Student: The target is a DUF721 domain-containing protein from Thermodesulfobacterium.

Target sequence: MFSFKEILKELNLPPEVKKSIIALELAQKNWEKVIHPDFFKKTKPYSFNHGTLVIEVPNHYYLQILSSQALEILERLESFAPSDLKPLFKNLKFIINPSLEKET

Starting binder: SEEEEARRLVRLIKREARRLARKAKGSRLEEEAKSFIRFADWIIRNYREYGIPASTLRKLLNIAKRVYREVQ

The two are predicted to dock like this:
């Protein structure tokens, strides 16, 4: 059986890389608690670098709605951050991926 | 060169990730495999920026093959 804890230890990654992977995993595992139910199924955390979470959205309507909620989204994300990594989530970036419109 | 080796390893890791995604679909480890695939995708997109060496990419490839064997 594999675990992320053992994989991260085996790879001996730089601290900033480990921080980015942890942040992305936290966002992904808690996505239903971060994003309003009307929107979470067609959106997903895509990447994390230097305090910025990149979120994939299906179209401009989703982008506008989620951008208007950015502060609330950041507060919810930060609530999951371990205290020793805070502040972890500093900013959001949105990218459009039209293939997400096909998600059920 | 090390960069040439890194690019070769990236191609192999992408191939292993696709194999794992197909095998894990519908399995009891599907969510764990998806998490690993996203992690591997992050590494291969960012290894140059963060100075991740080819030796680390080789370890990731070996781990991907191990994860593949553990998925039923």
């Amino acid at each position: 059986m594999f675990s992320f804890k053992e994989i991260l230890k085996e790879l001996n990654l730089p601290p900033e890389v480990k921080k980015s992977i942890i942040a992305l995993e936290l966002a992904q595992k808690n996505w239903e608690k971060v994003i309003h139910p009307d929107f979470f199924k067609k959106t997903k955390p895509y990447s994390f670098n230097h305090g910025t979470l990149v979120i994939e959205v299906p179209n401009h309507y989703y982008l506008q709605i989620l951008s208007s909620q950015a502060l609330e989204i950041l507060e919810r994300l930060e609530s999951f951050a371990p205290s020793d990594l805070k502040p972890l989530f500093k900013n959001l970036k949105f990218i459009i991926n039209p293939s997400l419109e096909k998600e059920t | 060169s090390e960069e040439e080796e890194a690019r070769r390893l990236v191609r192999l890791i992408k191939r292993e990730a696709r194999r794992l995604a197909r095998k894990a679909k519908g399995s009891r480890l599907e969510e764990e495999a998806k998490s690993f695939i996203r992690f591997a995708d992050w590494i291969i997109r960012n290894y140059r920026e963060y100075g991740i060496p080819a030796s680390t990419l080789r370890k990731l490839l070996n781990i991907a093959k191990r994860v593949y064997r553990e998925v039923q």

Every structure and change in binding here is a computed prediction, unconfirmed by measurement.

What does Y50N/I63H do to the binder?

Tutor: It ranks about the same, so the start remains the running best. N50 gives up tyrosine's hydrogen bonds to target N49 and H50, while H63 trades target E10 and L11 for F2. New contacts elsewhere may compensate.

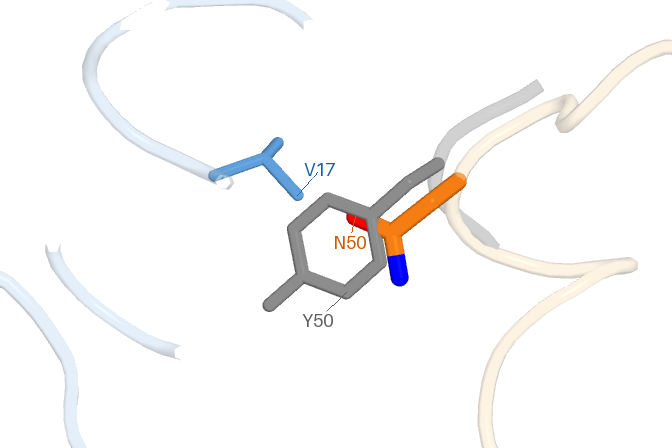
Y50N beside target V17, with the old side chain gray, the new one orange and the target blue. Only one of the repeated predictions is pictured each time, with dashes for its possible hydrogen bonds; the discussion ignores those that don't recur across predictions.

Student: What about T56F/I63N?

Tutor: This variant ranks better and becomes the running best. The pose shifts, and F56 takes over target I7, E10 and L11 from binder position 63, where asparagine only grazes target F2. Either swap could be responsible.

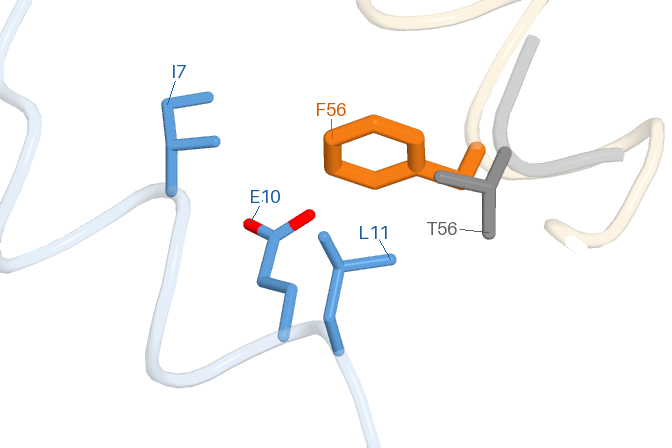
T56F with target I7, E10 and L11.

Student: And W42V/R66M?

Tutor: It is predicted to be very harmful. W42 rests against target V17 and I21, whereas R66 hardly reaches the target. Losing the large ring is the likelier cause, but the variant has no reliable pose to inspect.

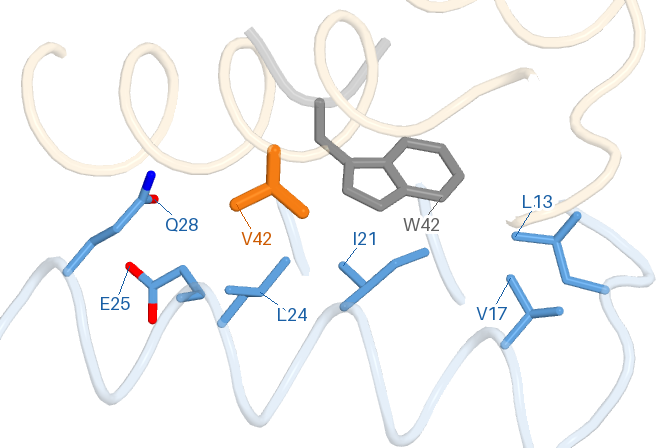
W42V with target L13, V17, I21, L24, E25 and Q28.

Student: How does R38Y/F56Y fare?

Tutor: It ranks far worse. Y38 reaches target F4, I21 and L24 but forfeits arginine's salt bridge to E25, and Y56 loses target I7. The added nonpolar contact may be a poor substitute for the charge pair.

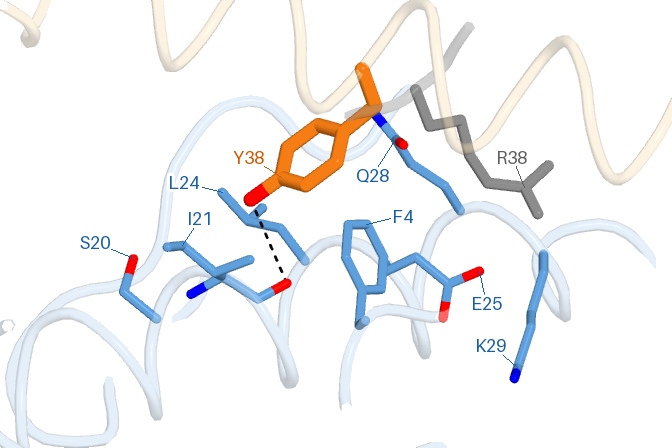
R38Y with target F4, S20, I21, L24, E25, Q28 and K29.

Student: What happens with R45P/R66H?

Tutor: The pair is expected to hurt. P45 loses arginine's hydrogen bond to the backbone of target Y46, and proline may also distort the binder's second helix. H66 gives up only a faint contact with target M1.

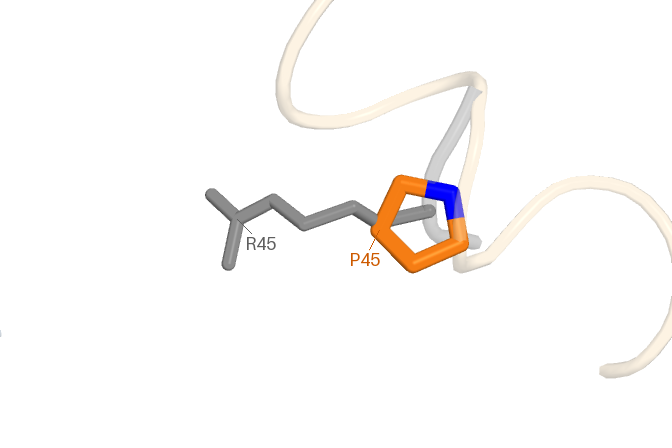
R45P, with no target residue close enough to be drawn.

Student: And E32R/I52V?

Tutor: This ranks far worse. Beforehand, E32 touches target M1 and hydrogen-bonds to the F2 backbone, while I52 meets target L11. The variant cannot be placed with confidence, so the cause stays unclear.

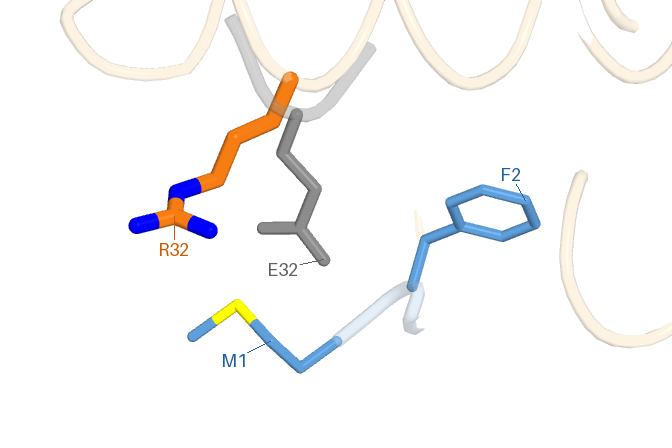
E32R laid onto the earlier pose, with target M1 and F2.

Student: What does F39M/F56T do?

Tutor: It is predicted to be helpful and becomes the running best. M39 keeps target F4 and I21 and exchanges F2 and I7 for L8 and L11, while the restored T56 only skims the target. The pose shifts again. Flexible methionine may fit this hydrophobic patch better than a rigid ring, though its effect is not isolated.

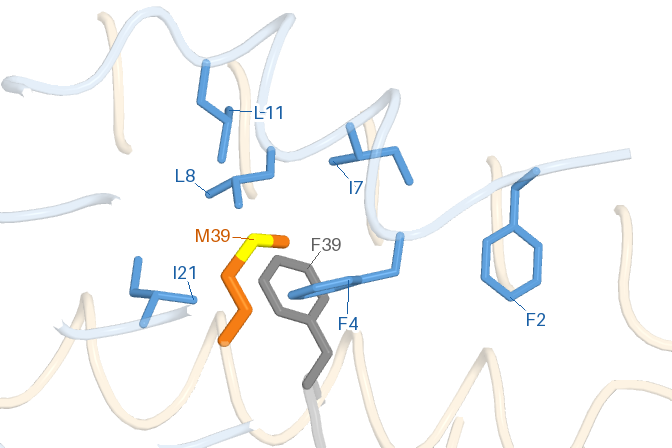
F39M with target F2, F4, I7, L8, L11 and I21.

Student: How about S35Y/V67M?

Tutor: It is expected to hurt badly. Y35 lies against target F4 and E25 without serine's hydrogen bond to E25, and M67 loosens valine's contact with target F2. Both sites may have little room for larger residues.

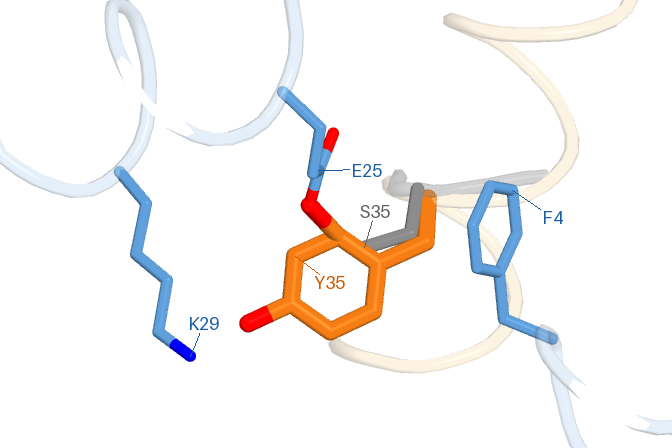
S35Y with target F4, E25 and K29.

Student: And V67D/E70W?

Tutor: These swaps are predicted to be harmless, with no gain to carry forward. Both new residues touch target M1 and let go of F2, including its backbone hydrogen bond. That edge of the interface seems able to rearrange.

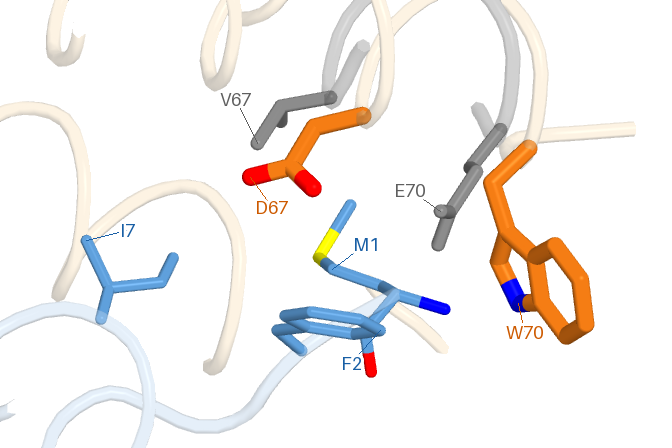
V67D/E70W with target M1, F2 and I7.

Student: What about F36L/E70R?

Tutor: It ranks about level, leaving the running best in place. L36 meets target I7 as phenylalanine does, suggesting that a ring is optional there. R70 loses the hydrogen bond to target F2 at no evident net cost.

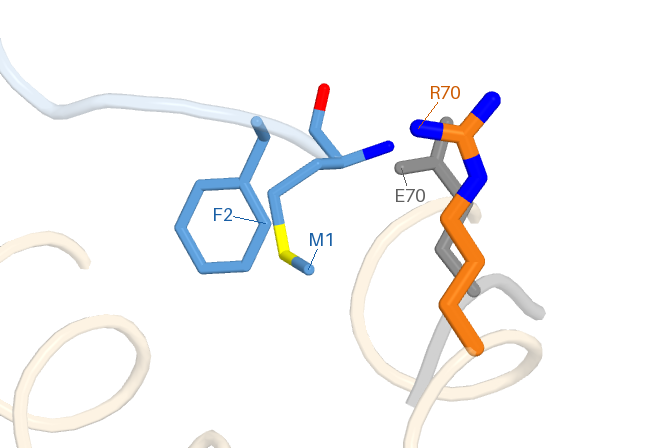
E70R with target M1 and F2.

Student: How does R45N/E70K compare?

Tutor: It ranks worse. Hydrogen bonds to the backbones of target Y46 and F2 both disappear. Since other variants tolerate losing the F2 bond, I suspect binder position 45, where asparagine is probably too short to reach.

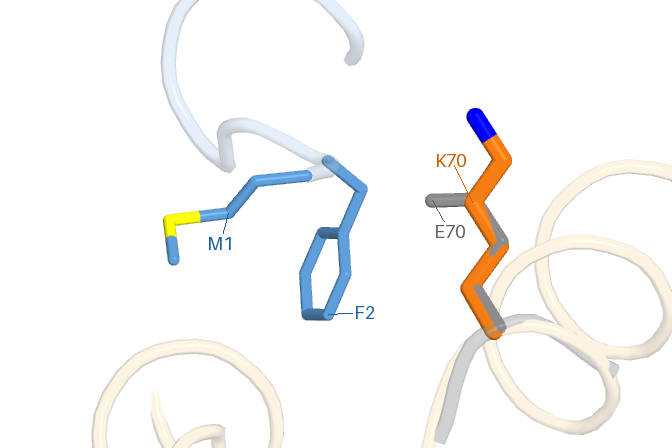
E70K with target M1 and F2.

Student: And I43P/V67I?

Tutor: The variant is predicted to be very harmful. P43 loses isoleucine's contact with target I21, while I67 still meets target F2. Proline lacks the amide hydrogen that a helix uses, so it may disrupt the binder's main contact helix.

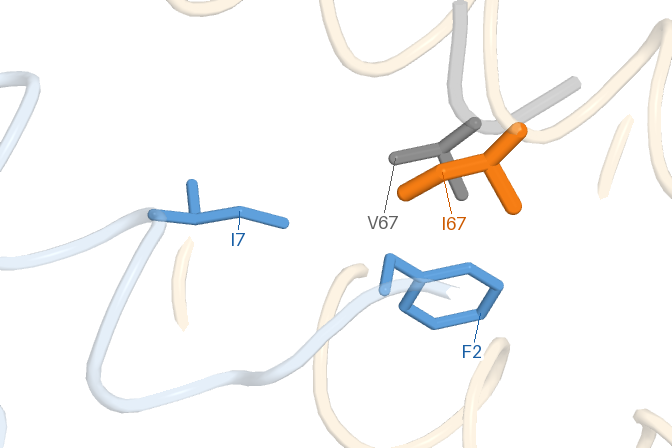
V67I with target F2 and I7.

Student: What comes of L60A/E70Q?

Tutor: It ranks far worse. Q70 preserves glutamate's contacts with target M1 and F2, but A60 scarcely reaches target L11, which leucine covers. That points to the lost hydrophobic bulk at position 60.

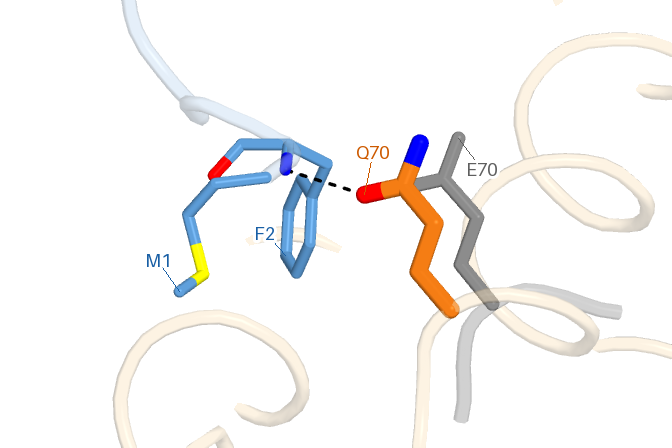
E70Q with target M1 and F2.

Student: And M39I/R66Y?

Tutor: This pair is expected to hurt considerably. I39 keeps target F4 and I21 but loses L8 and L11, perhaps because branched isoleucine lacks methionine's reach. Y66 also trades a salt bridge with target E10 for contact with F2, so the blame may be shared.

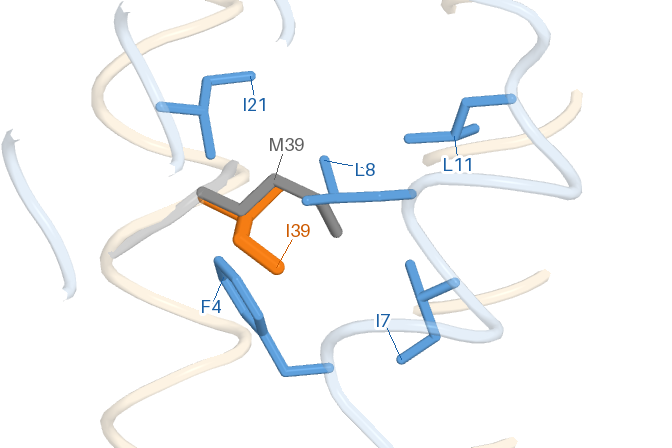
M39I with target F4, I7, L8, L11 and I21.

Student: How does A17L/E32R fare?

Tutor: It ranks better and becomes the running best. R32 lies along target M1 and F2, and its hydrogen bond goes to the backbone of F2 where glutamate's goes to F4. L17 has no lasting target contact, though it might stabilize the binder. E32R also appears in a far worse variant, alongside I52V, so context seems to matter and neither swap earns sole credit.

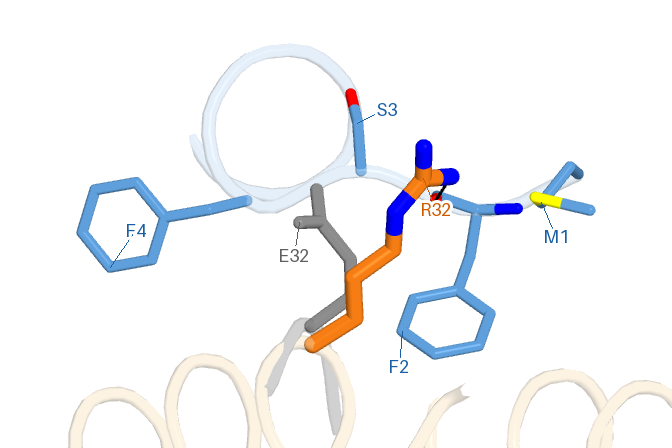
E32R with target M1, F2, S3 and F4.

Student: What about R32W/K59R?

Tutor: It is predicted to be very harmful, and no trustworthy pose emerges. K59 only brushes target E10 and L11, and arginine keeps its charge. More plausibly, bulky tryptophan cannot replace R32 against target M1 and F2.

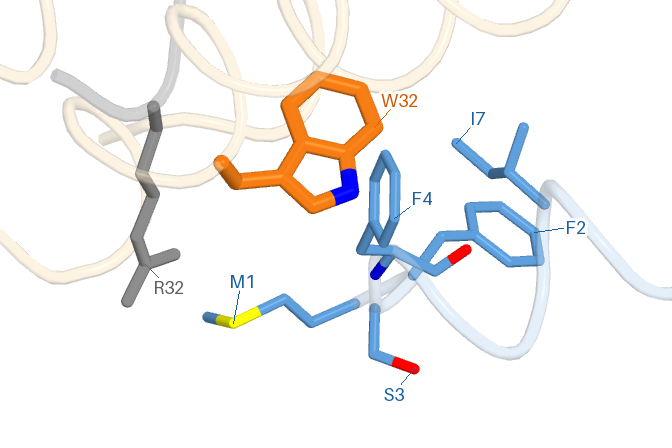
R32W with target M1, F2, S3, F4 and I7.

Student: And S35R/N63I?

Tutor: It ranks worse. R35 replaces serine's hydrogen bond to target E25 with a salt bridge, and I63 adds target E10 and L11 to its contact with I7. These apparent gains do not explain the result.

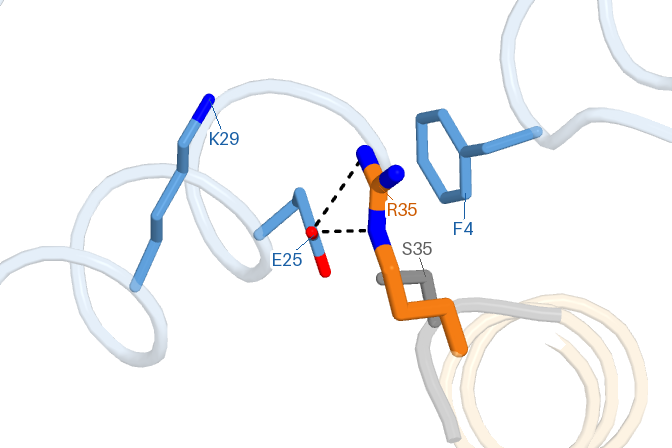
S35R with target F4, E25 and K29.

Student: What does R32E/W42Y do?

Tutor: It is expected to hurt. E32 loses target M1. Y42 keeps the hydrogen bond to target F48's backbone and adds one to N49, but no longer reaches L24. Elsewhere, binder Y50 loses target H50, and binder R66 its salt bridge with target E10. Either swap could contribute.

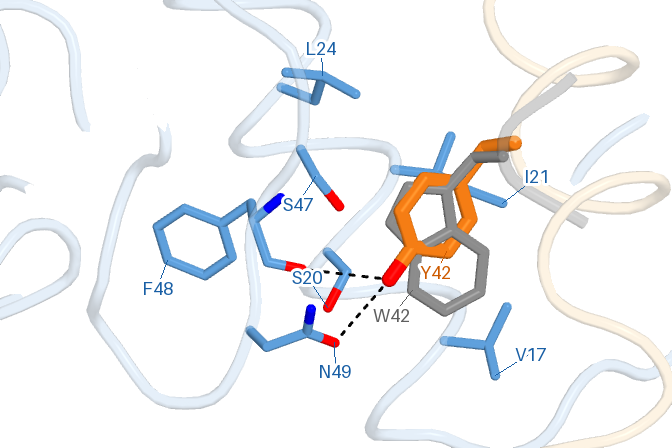
W42Y with target V17, S20, I21, L24, S47, F48 and N49.

Student: How about S35A/E49D?

Tutor: This is predicted to be harmful. A35 still touches target F4 but has no hydroxyl to bond with E25, while D49 loses only a marginal contact with target H50. The missing hydrogen bond seems the likelier cause.

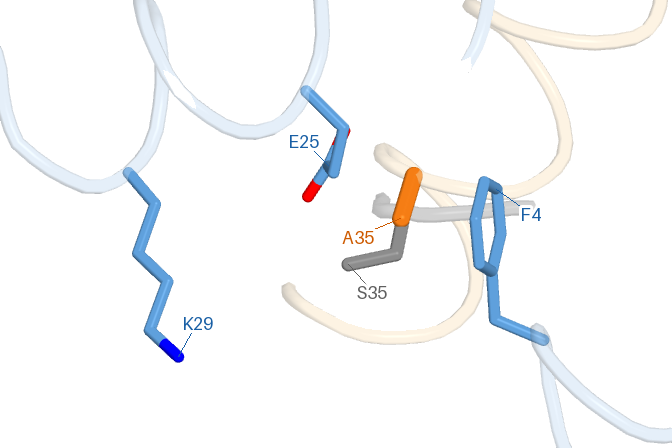
S35A with target F4, E25 and K29.

Student: Which design comes out best overall?

Tutor: The one carrying A17L/E32R/F39M/I63N. It ranks far better than the start, and its interface is predicted with confidence.

Final binder: SEEEEARRLVRLIKRELRRLARKAKGSRLEERAKSFIRMADWIIRNYREYGIPASTLRKLLNNAKRVYREVQ

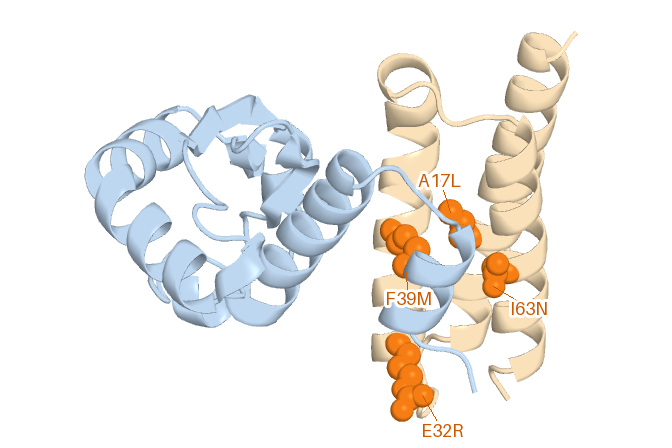
The final complex, with the target pale blue, the binder pale orange and side chains that differ from the start as orange spheres.

Student: So what does this target want from a binder?

Tutor: The predictions favor a hydrophobic center on the binder's second helix: flexible M39 against target F4, I7, L8 and I21, large aromatic W42 across target V17, S20, I21 and L24, and I43 against target I21. From the third helix, L60 covers target L11.

Around that center, they favor a small hydroxyl at binder 35 and arginine at 38, both facing target E25, plus a long hydrogen-bond donor at 45 for target Y46's backbone. Binder R32 meets the target's N-terminus, and R66 pairs with target E10. Binder positions 36, 50 and 70 look more forgiving.

Because the swaps come in pairs, these preferences are inferences. The predictions argue against proline in the contact helix, shrinking 42 or 60, enlarging 35 and putting tryptophan at 32, and they do not reward extra contacts for their own sake.